The site on this target, a MaoC-like domain-containing protein from Pseudomonadota, poses a mixed chemical problem. Its strands carry acidic and basic side chains among nonpolar ones, and the neighbouring loops add prolines and further charges. A binder has to cover the greasy parts without burying a charge that has no partner.

Target sequence: MTRAAELPPVAEQRMFTQAEFDRFGTLSGDRNPIHVDPAFAANTPFGATVAHGMLLFSALRALAARTWPGVALRQQDLMFPAPTYADEPVVLRLDPVAAEDGRSWRVTTRVVKPDGRLGVEGECVLVFPEER

Starting antibody Fv: VH: EVKLHQSGAELVNPGASVKISCKAPGYDINSAAIEWVKQRPGHGLEWIGEIFSRSDIKNYNEKFKDKATFTADTSSNTAYMQLSSLTSDDSAVYYCAKSLFLYWGQGTTVTVSS VL: DIELTQSPSSMYASLGERVTITCKASQDIFKFLNWFQQKPGKSPKTLIYHSSKLMDGVPSRFSGSGSGQDYSLIISSLEFEDMGIYYCLQTISLPFTFGGGTKLELK

A model of the two together, with the target as the first chain:
Amino acid sequence: MTRAAELPPVAEQRMFTQAEFDRFGTLSGDRNPIHVDPAFAANTPFGATVAHGMLLFSALRALAARTWPGVALRQQDLMFPAPTYADEPVVLRLDPVAAEDGRSWRVTTRVVKPDGRLGVEGECVLVFPEER
Amino acid sequence: EVKLHQSGAELVNPGASVKISCKAPGYDINSAAIEWVKQRPGHGLEWIGEIFSRSDIKNYNEKFKDKATFTADTSSNTAYMQLSSLTSDDSAVYYCAKSLFLYWGQGTTVTVSS
Amino acid sequence: DIELTQSPSSMYASLGERVTITCKASQDIFKFLNWFQQKPGKSPKTLIYHSSKLMDGVPSRFSGSGSGQDYSLIISSLEFEDMGIYYCLQTISLPFTFGGGTKLELK
């Protein structure tokens, strides 16, 4: 992407599965039963398994990489205000806020649930590659 | 039973500004974005934009980015929309909504005298 | 911008009649579509979200269906209190956009 005066917002529908929670648990070593054991999770206040926060972030990061090839991540702030459940449809959103300098943009990163609550609330600074 | 309460009707002169409030009693305005909507007869409903009050992040419909300004006061659990440089085209009912439009305010009628 | 086309723009129906209102999106919106009702002089009231999820307190005679680009709101047996204007709204991408509305009047 050459230097642009304006960056469009991006949205993508996503649904995370229990199989993905399990694979991420194995990959990351975080096998907390709240993520990988539906019977255990059914007896918690959540009522069902919830996604690892870092799994959700990895999906947002992948969306940025697919949308803007070559972009680098300089900063990221993350919160996980609400749980994201297996088989729950969500929207991944990347909403540009402001250009920081010639190649950097501040972008909000969110996972939005059908009821409007946020599975992820956060903000990053993306650095675009130099023109050739 | 979530209820959003908006400030009362406004009758204003052209060129003035107006600030509409939207309260969410018993409901944390940080839990989801507050959306703002304009409704005029013959023009349908238009999304003006949204504010995420925790992070103070705002997204505006391009059509309204020079007309509307969003703020929020988390201590009073209140969101605001200011409309500037009012013209007759700004006469409308304005709604706030929350949680991806699951809950709506009662509307605020703005009338700009011609 | 995603366009939503509602059909019909207005209709008359009898008490007890099954009513179907449609909303067609200009692209796949992955069920991120809400239905709301507005009565004259009143604020909108959301009936259905995410294509088929009924809001608490909404009568079971209301239902929603659809996926992709094609969505429907169904009233199984029309009641007098159901008169008003019905709108669809997509919630997947900015700017959020509304259908033109369907005015429902008693025959």

Every structure and outcome here is computed, and none comes from a binding experiment. Numbering runs sequentially along each chain. Antibody residues carry the label VH or VL, and unlabelled residues belong to the target. Each variant is built from, and compared with, the best design so far, called the working design.

## Variant 1: VH E50N and VH S99G

VH Glu50, in CDR-H2, forms a salt bridge with Arg93, while VH Ser99, in CDR-H3, only grazes Asp115 and Gly116. Replacing both is predicted to be helpful, and the pair enters the working design.

VH Asn50 finds no lasting partner, and VH Gly99 stays at the fringe of the same loop. Elsewhere, VH Ala32 now rests against Gly116, and VL Ile92 gains a backbone hydrogen bond to Arg93. A small resettling may make up for the lost salt bridge, but neither substitution can be credited alone.

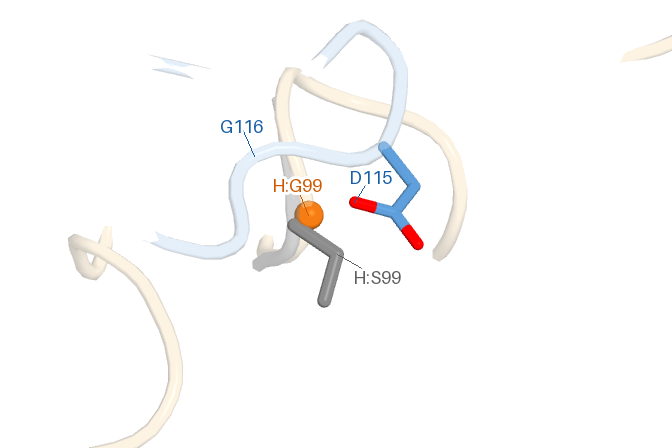
VH S99G beside Asp115 and Gly116, with the old side chain in gray, the new one in orange and target residues in blue. Dashes in these pictures mark polar contacts in a single prediction; the description keeps to bonds found in a majority of the models.

## Variant 2: VH I57Q

VH Ile57, in CDR-H2, lies against Val97 and Thr108. With glutamine there, predicted binding is stronger, so the substitution is kept.

VH Gln57 retains both contacts, and nearby VH Ser55 gains a hydrogen bond to Arg110. Glutamine probably suits this partly polar patch because its methylenes can still cover a surface while its amide tolerates water and charged neighbours.

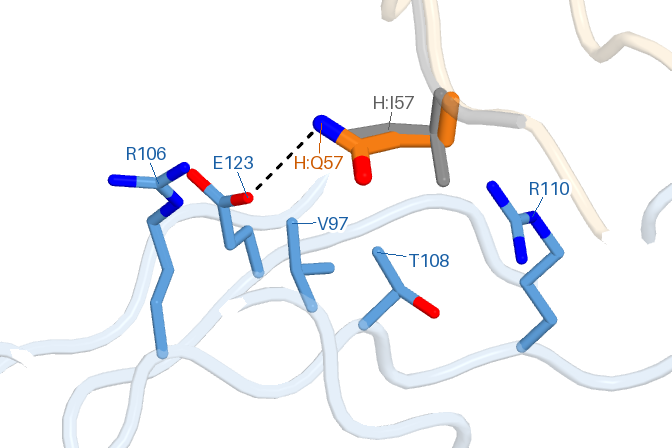
VH I57Q with Val97, Arg106, Thr108, Arg110 and Glu123.

## Variant 3: VH L102V and VL F30M

VH Leu102, in CDR-H3, leans on Asp115, and VL Phe30, in CDR-L1, touches Gln13. Together these substitutions are predicted to be very harmful, and both are dropped.

The antibody has no reliable placement on the target, so there are no new contacts to read. Valine shortens one side chain and methionine trades a flat ring for a flexible chain. Either could loosen the fit.

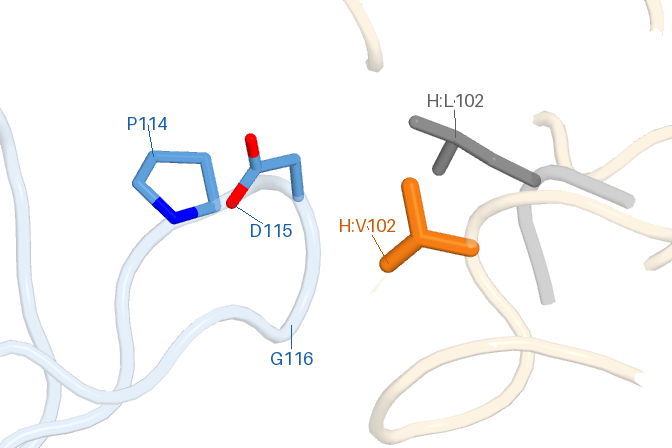
VH L102V near Pro114, Asp115 and Gly116.

## Variant 4: VH S55L

VH Ser55, in CDR-H2, hydrogen-bonds to Arg110. Predicted binding is much weaker with leucine, and the working design keeps its serine.

No dependable binding geometry emerges. Leucine removes a hydroxyl and adds bulk, which this version of the interface may be unable to accommodate. That need not hold with different neighbours.

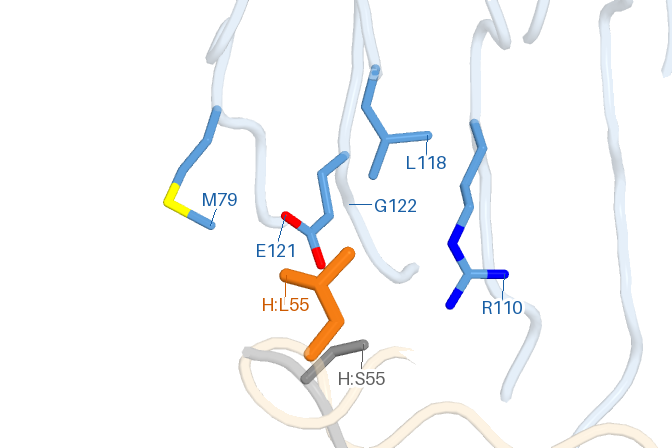
VH S55L laid onto the earlier design's pose, among Met79, Arg110, Leu118, Glu121 and Gly122.

## Variant 5: VL F30Y

This substitution adds a hydroxyl to VL Phe30, the ring that meets Gln13. It is predicted to be harmless but brings no gain, so phenylalanine stays.

VL Tyr30 makes the same contact. The shared ring presumably does the work, and the hydroxyl finds no evident partner.

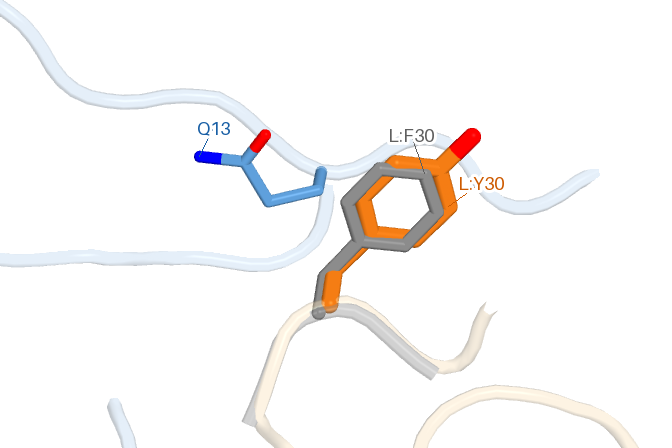
VL F30Y next to Gln13.

## Variant 6: VH G99Y and VH L102V

Both positions are in CDR-H3, where VH Gly99 skims Pro114, Asp115 and Gly116, and VH Leu102 contacts Asp115. The combination makes predicted binding far weaker and is discarded.

VH Tyr99 reaches Arg117, but VH Val102 loses steady contact with the target and the antibody shifts position. Valine here is common to two poor variants, which suggests that leucine's reach matters, though it is not tested alone in either.

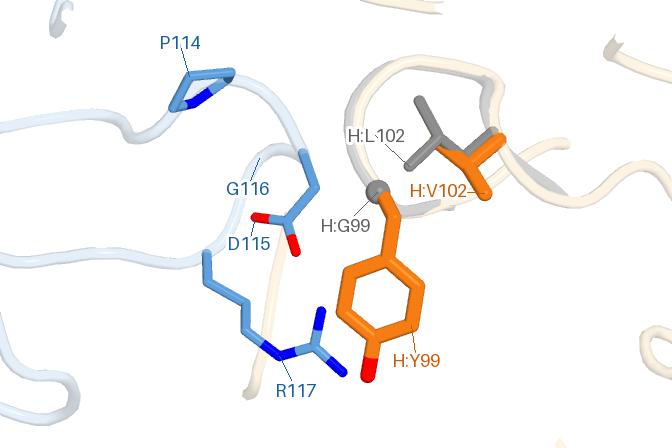
VH G99Y and VH L102V along Pro114, Asp115, Gly116 and Arg117.

## Variant 7: VH G99R

Here VH Gly99, with its faint contacts to Pro114, Asp115 and Gly116, becomes arginine. The predicted effect is severely harmful, and glycine remains.

The complex cannot be placed with confidence. Asp115 might look like a salt-bridge partner, but the same loop carries Lys113 and Arg117. Repulsion or the cost of burying a charge could explain the loss.

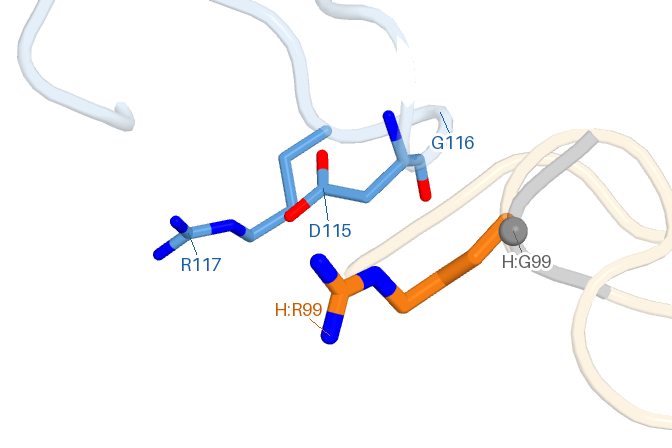
VH G99R laid onto the earlier design's pose, near Asp115, Gly116 and Arg117.

## Variant 8: VL F32L and VL Y49P

VL Phe32, in CDR-L1, covers Pro89, Val90 and Val91, and the framework residue VL Tyr49 sits against Pro114. Losing both rings is predicted to be very harmful, so neither substitution is kept.

The modelled antibody finds no settled position. Aromatic faces fit well against prolines, and proline at VL position 49 could also distort the framework strand. These possible causes cannot be separated.

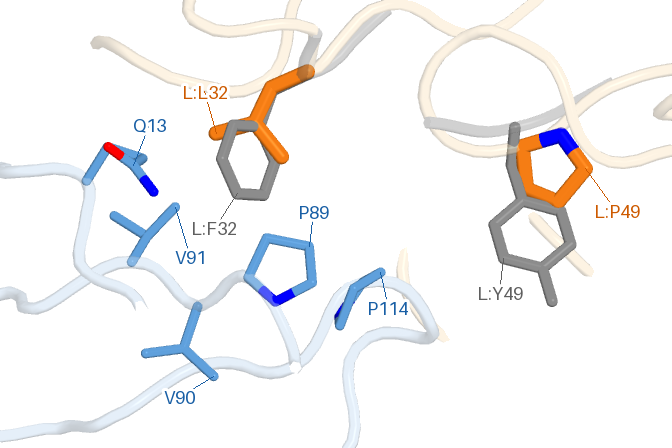
VL F32L and VL Y49P laid onto the earlier design's pose, with Gln13, Pro89, Val90, Val91 and Pro114.

## Variant 9: VH S31K

VH Ser31, in CDR-H1, makes only glancing contact with Gly116, Arg117 and Leu118. Lysine leaves predicted binding much weaker and is not carried forward.

No trustworthy arrangement of the complex results. Extra positive charge in the vicinity of Arg117 may be unfavourable, but such slight original contacts do not explain so large a loss.

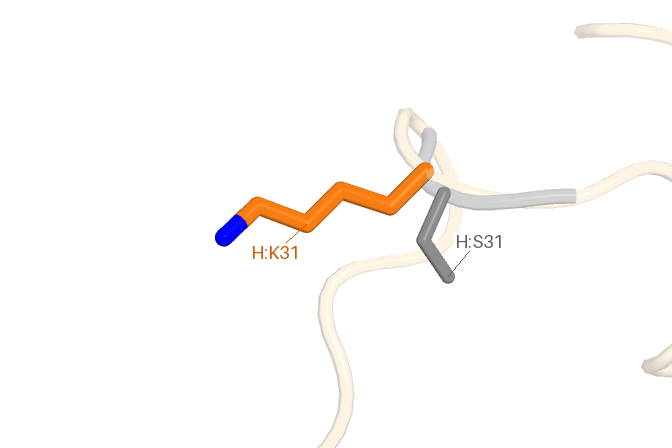
VH S31K laid onto the earlier design's pose, with no target residue close enough to be drawn.

## Variant 10: VH A32S

VH Ala32, also in CDR-H1, rests against Gly116. Serine is predicted to be helpful and joins the working design.

VH Ser32 keeps that contact without a new hydrogen bond to the target, so the contacts leave the gain unexplained. A small polar group may simply sit more comfortably beside exposed backbone.

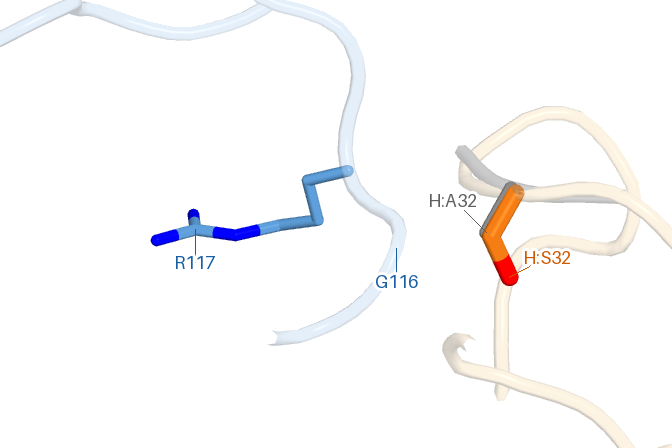
VH A32S beside Gly116 and Arg117.

## Variant 11: VH N50E and VH S55L

In CDR-H2, VH Asn50 has no steady partner, and VH Ser55 hydrogen-bonds to Arg110. With the original glutamate restored and leucine added, predicted binding is stronger. Both substitutions are carried forward.

VH Glu50 regains its salt bridge with Arg93, despite lying near the like charge of Asp95, and VH Leu55 nestles against Glu121 and Gly122. VH Phe52 now also touches Arg93, and VH Asn59 hydrogen-bonds to Asp95, while VL Ile92 loses its backbone bond to Arg93.

The same leucine is predicted to be very harmful in variant 4. Perhaps the salt bridge holds CDR-H2 where leucine can fit, although VH Ser32 also distinguishes the two backgrounds.

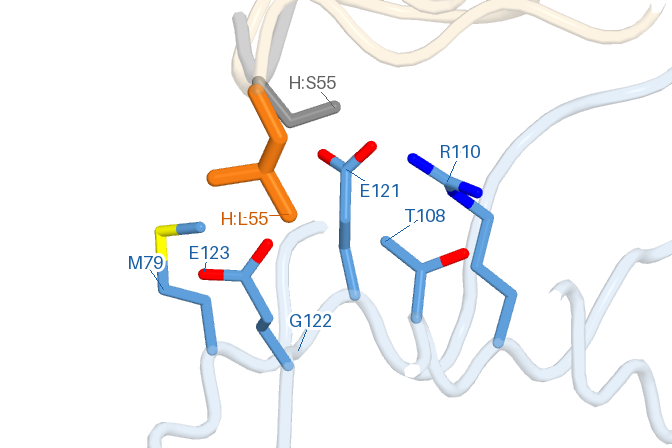
VH S55L among Met79, Thr108, Arg110, Glu121, Gly122 and Glu123.

## Variant 12: VH L55I and VL L94K

VH Leu55 contacts Glu121 and Gly122, and VL Leu94, in CDR-L3, lies against Pro9 and Arg93. This pair is predicted to be strongly harmful, leaving both leucines in place.

VH Ile55 merely brushes Thr108, Arg110 and Glu121. VL Lys94 forms a salt bridge with Asp95 but also presses against the positive Arg93. VH Glu50 no longer pairs with Arg93 or lies close to Asp95, and VH Phe52 loses Arg93 too. The new salt bridge seems to come at the expense of an existing network, though isoleucine's poorer fit may share the blame.

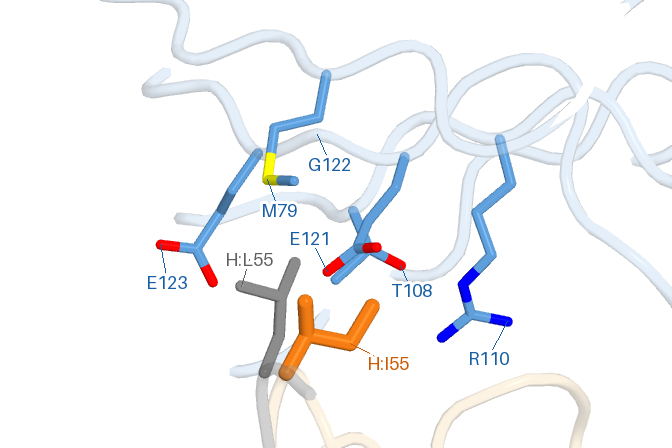
VH L55I with Met79, Thr108, Arg110, Glu121, Gly122 and Glu123.

## Variant 13: VH G99Y

Tyrosine alone now replaces VH Gly99, at the edge of Pro114, Asp115 and Gly116. Predicted binding is essentially unchanged, and the working design retains glycine.

VH Tyr99 lies against Arg117, while VH Leu100 exchanges Pro114 for Gly116. There is evidently room for a ring, which points to charge more than size as the trouble with arginine. It also casts suspicion on VH L102V in variant 6, although the background differs.

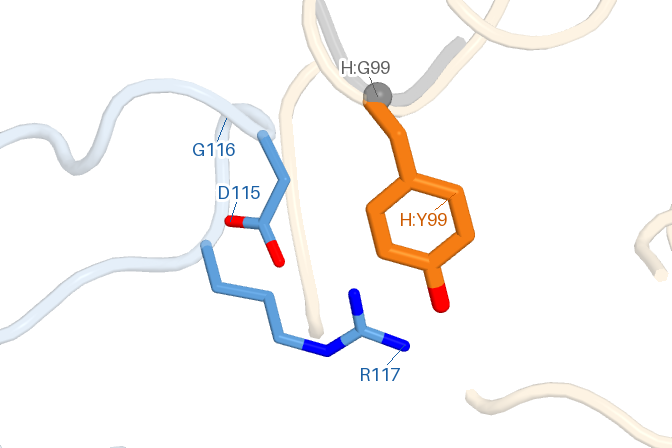
VH G99Y near Asp115, Gly116 and Arg117.

## Variant 14: VH L100N

VH Leu100, in CDR-H3, touches Pro114. Asparagine is predicted to be harmless, with no advantage, and is not adopted.

VH Asn100 contacts Pro114 and Asp115 and hydrogen-bonds to the Pro114 backbone, but the bond between VH Asn59 and Asp95 disappears. The gains and losses may cancel.

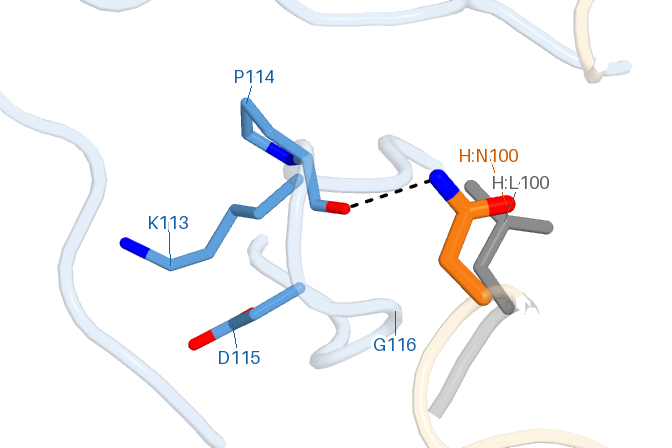
VH L100N against Lys113, Pro114, Asp115 and Gly116.

## Variant 15: VH E50R and VL F32P

VH Glu50 pairs with Arg93 near Asp95, and VL Phe32 spans Gln13, Pro89, Val90 and Val91. Predicted binding is far weaker after these substitutions, and neither is kept.

No convincing bound arrangement remains. Arginine would face Arg93 with a like charge, while proline removes a broad ring and constrains CDR-L1. Either could be enough.

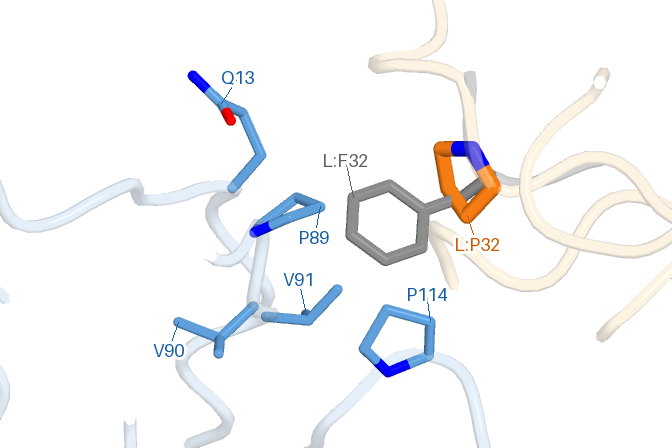
VL F32P laid onto the earlier design's pose, by Gln13, Pro89, Val90, Val91 and Pro114.

## The final design and what the target favours

The best design overall is variant 11: VH: EVKLHQSGAELVNPGASVKISCKAPGYDINSSAIEWVKQRPGHGLEWIGEIFSRLDQKNYNEKFKDKATFTADTSSNTAYMQLSSLTSDDSAVYYCAKGLFLYWGQGTTVTVSS VL: DIELTQSPSSMYASLGERVTITCKASQDIFKFLNWFQQKPGKSPKTLIYHSSKLMDGVPSRFSGSGSGQDYSLIISSLEFEDMGIYYCLQTISLPFTFGGGTKLELK

It differs from the start by VH A32S, S55L, I57Q and S99G. Its predicted binding is much stronger, and its interface is modelled with confidence.

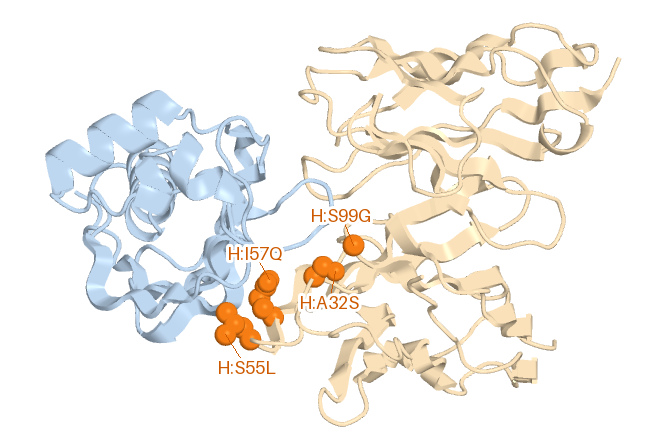
The whole final complex, with the target in pale blue, the binder in pale orange and side chains that differ from the start as orange spheres.

On the charged strands, the predictions favour a CDR-H2 that combines polar partners with nonpolar cover. VH Glu50 pairs with Arg93 and VH Arg54 with Glu121, while VH Gln57 hydrogen-bonds to Arg110 and VH Asn59 to Asp95. VH Phe52 covers Arg93, Arg110 and Leu118. Leucine at VH position 55 is favoured only in the background containing VH Glu50 and VH Ser32.

Around the prolines and valines, the predictions favour keeping the rings of VL Phe32, VL Tyr49 and VL His50, along with nonpolar VL Ile92 and VL Leu94, although none is tested singly. Against the loop from Pro114 to Arg117, they favour serine at VH position 32, an uncharged residue at VH position 99 and probably leucine at VH position 102. There is latitude for phenylalanine or tyrosine at VL position 30, and for leucine or asparagine at VH position 100.

The clearest thing to avoid is added positive charge near the target's arginines. Every variant that introduces lysine or arginine, at VH position 31, 50 or 99 or VL position 94, has much weaker predicted binding, though only VH S31K and VH G99R isolate the effect.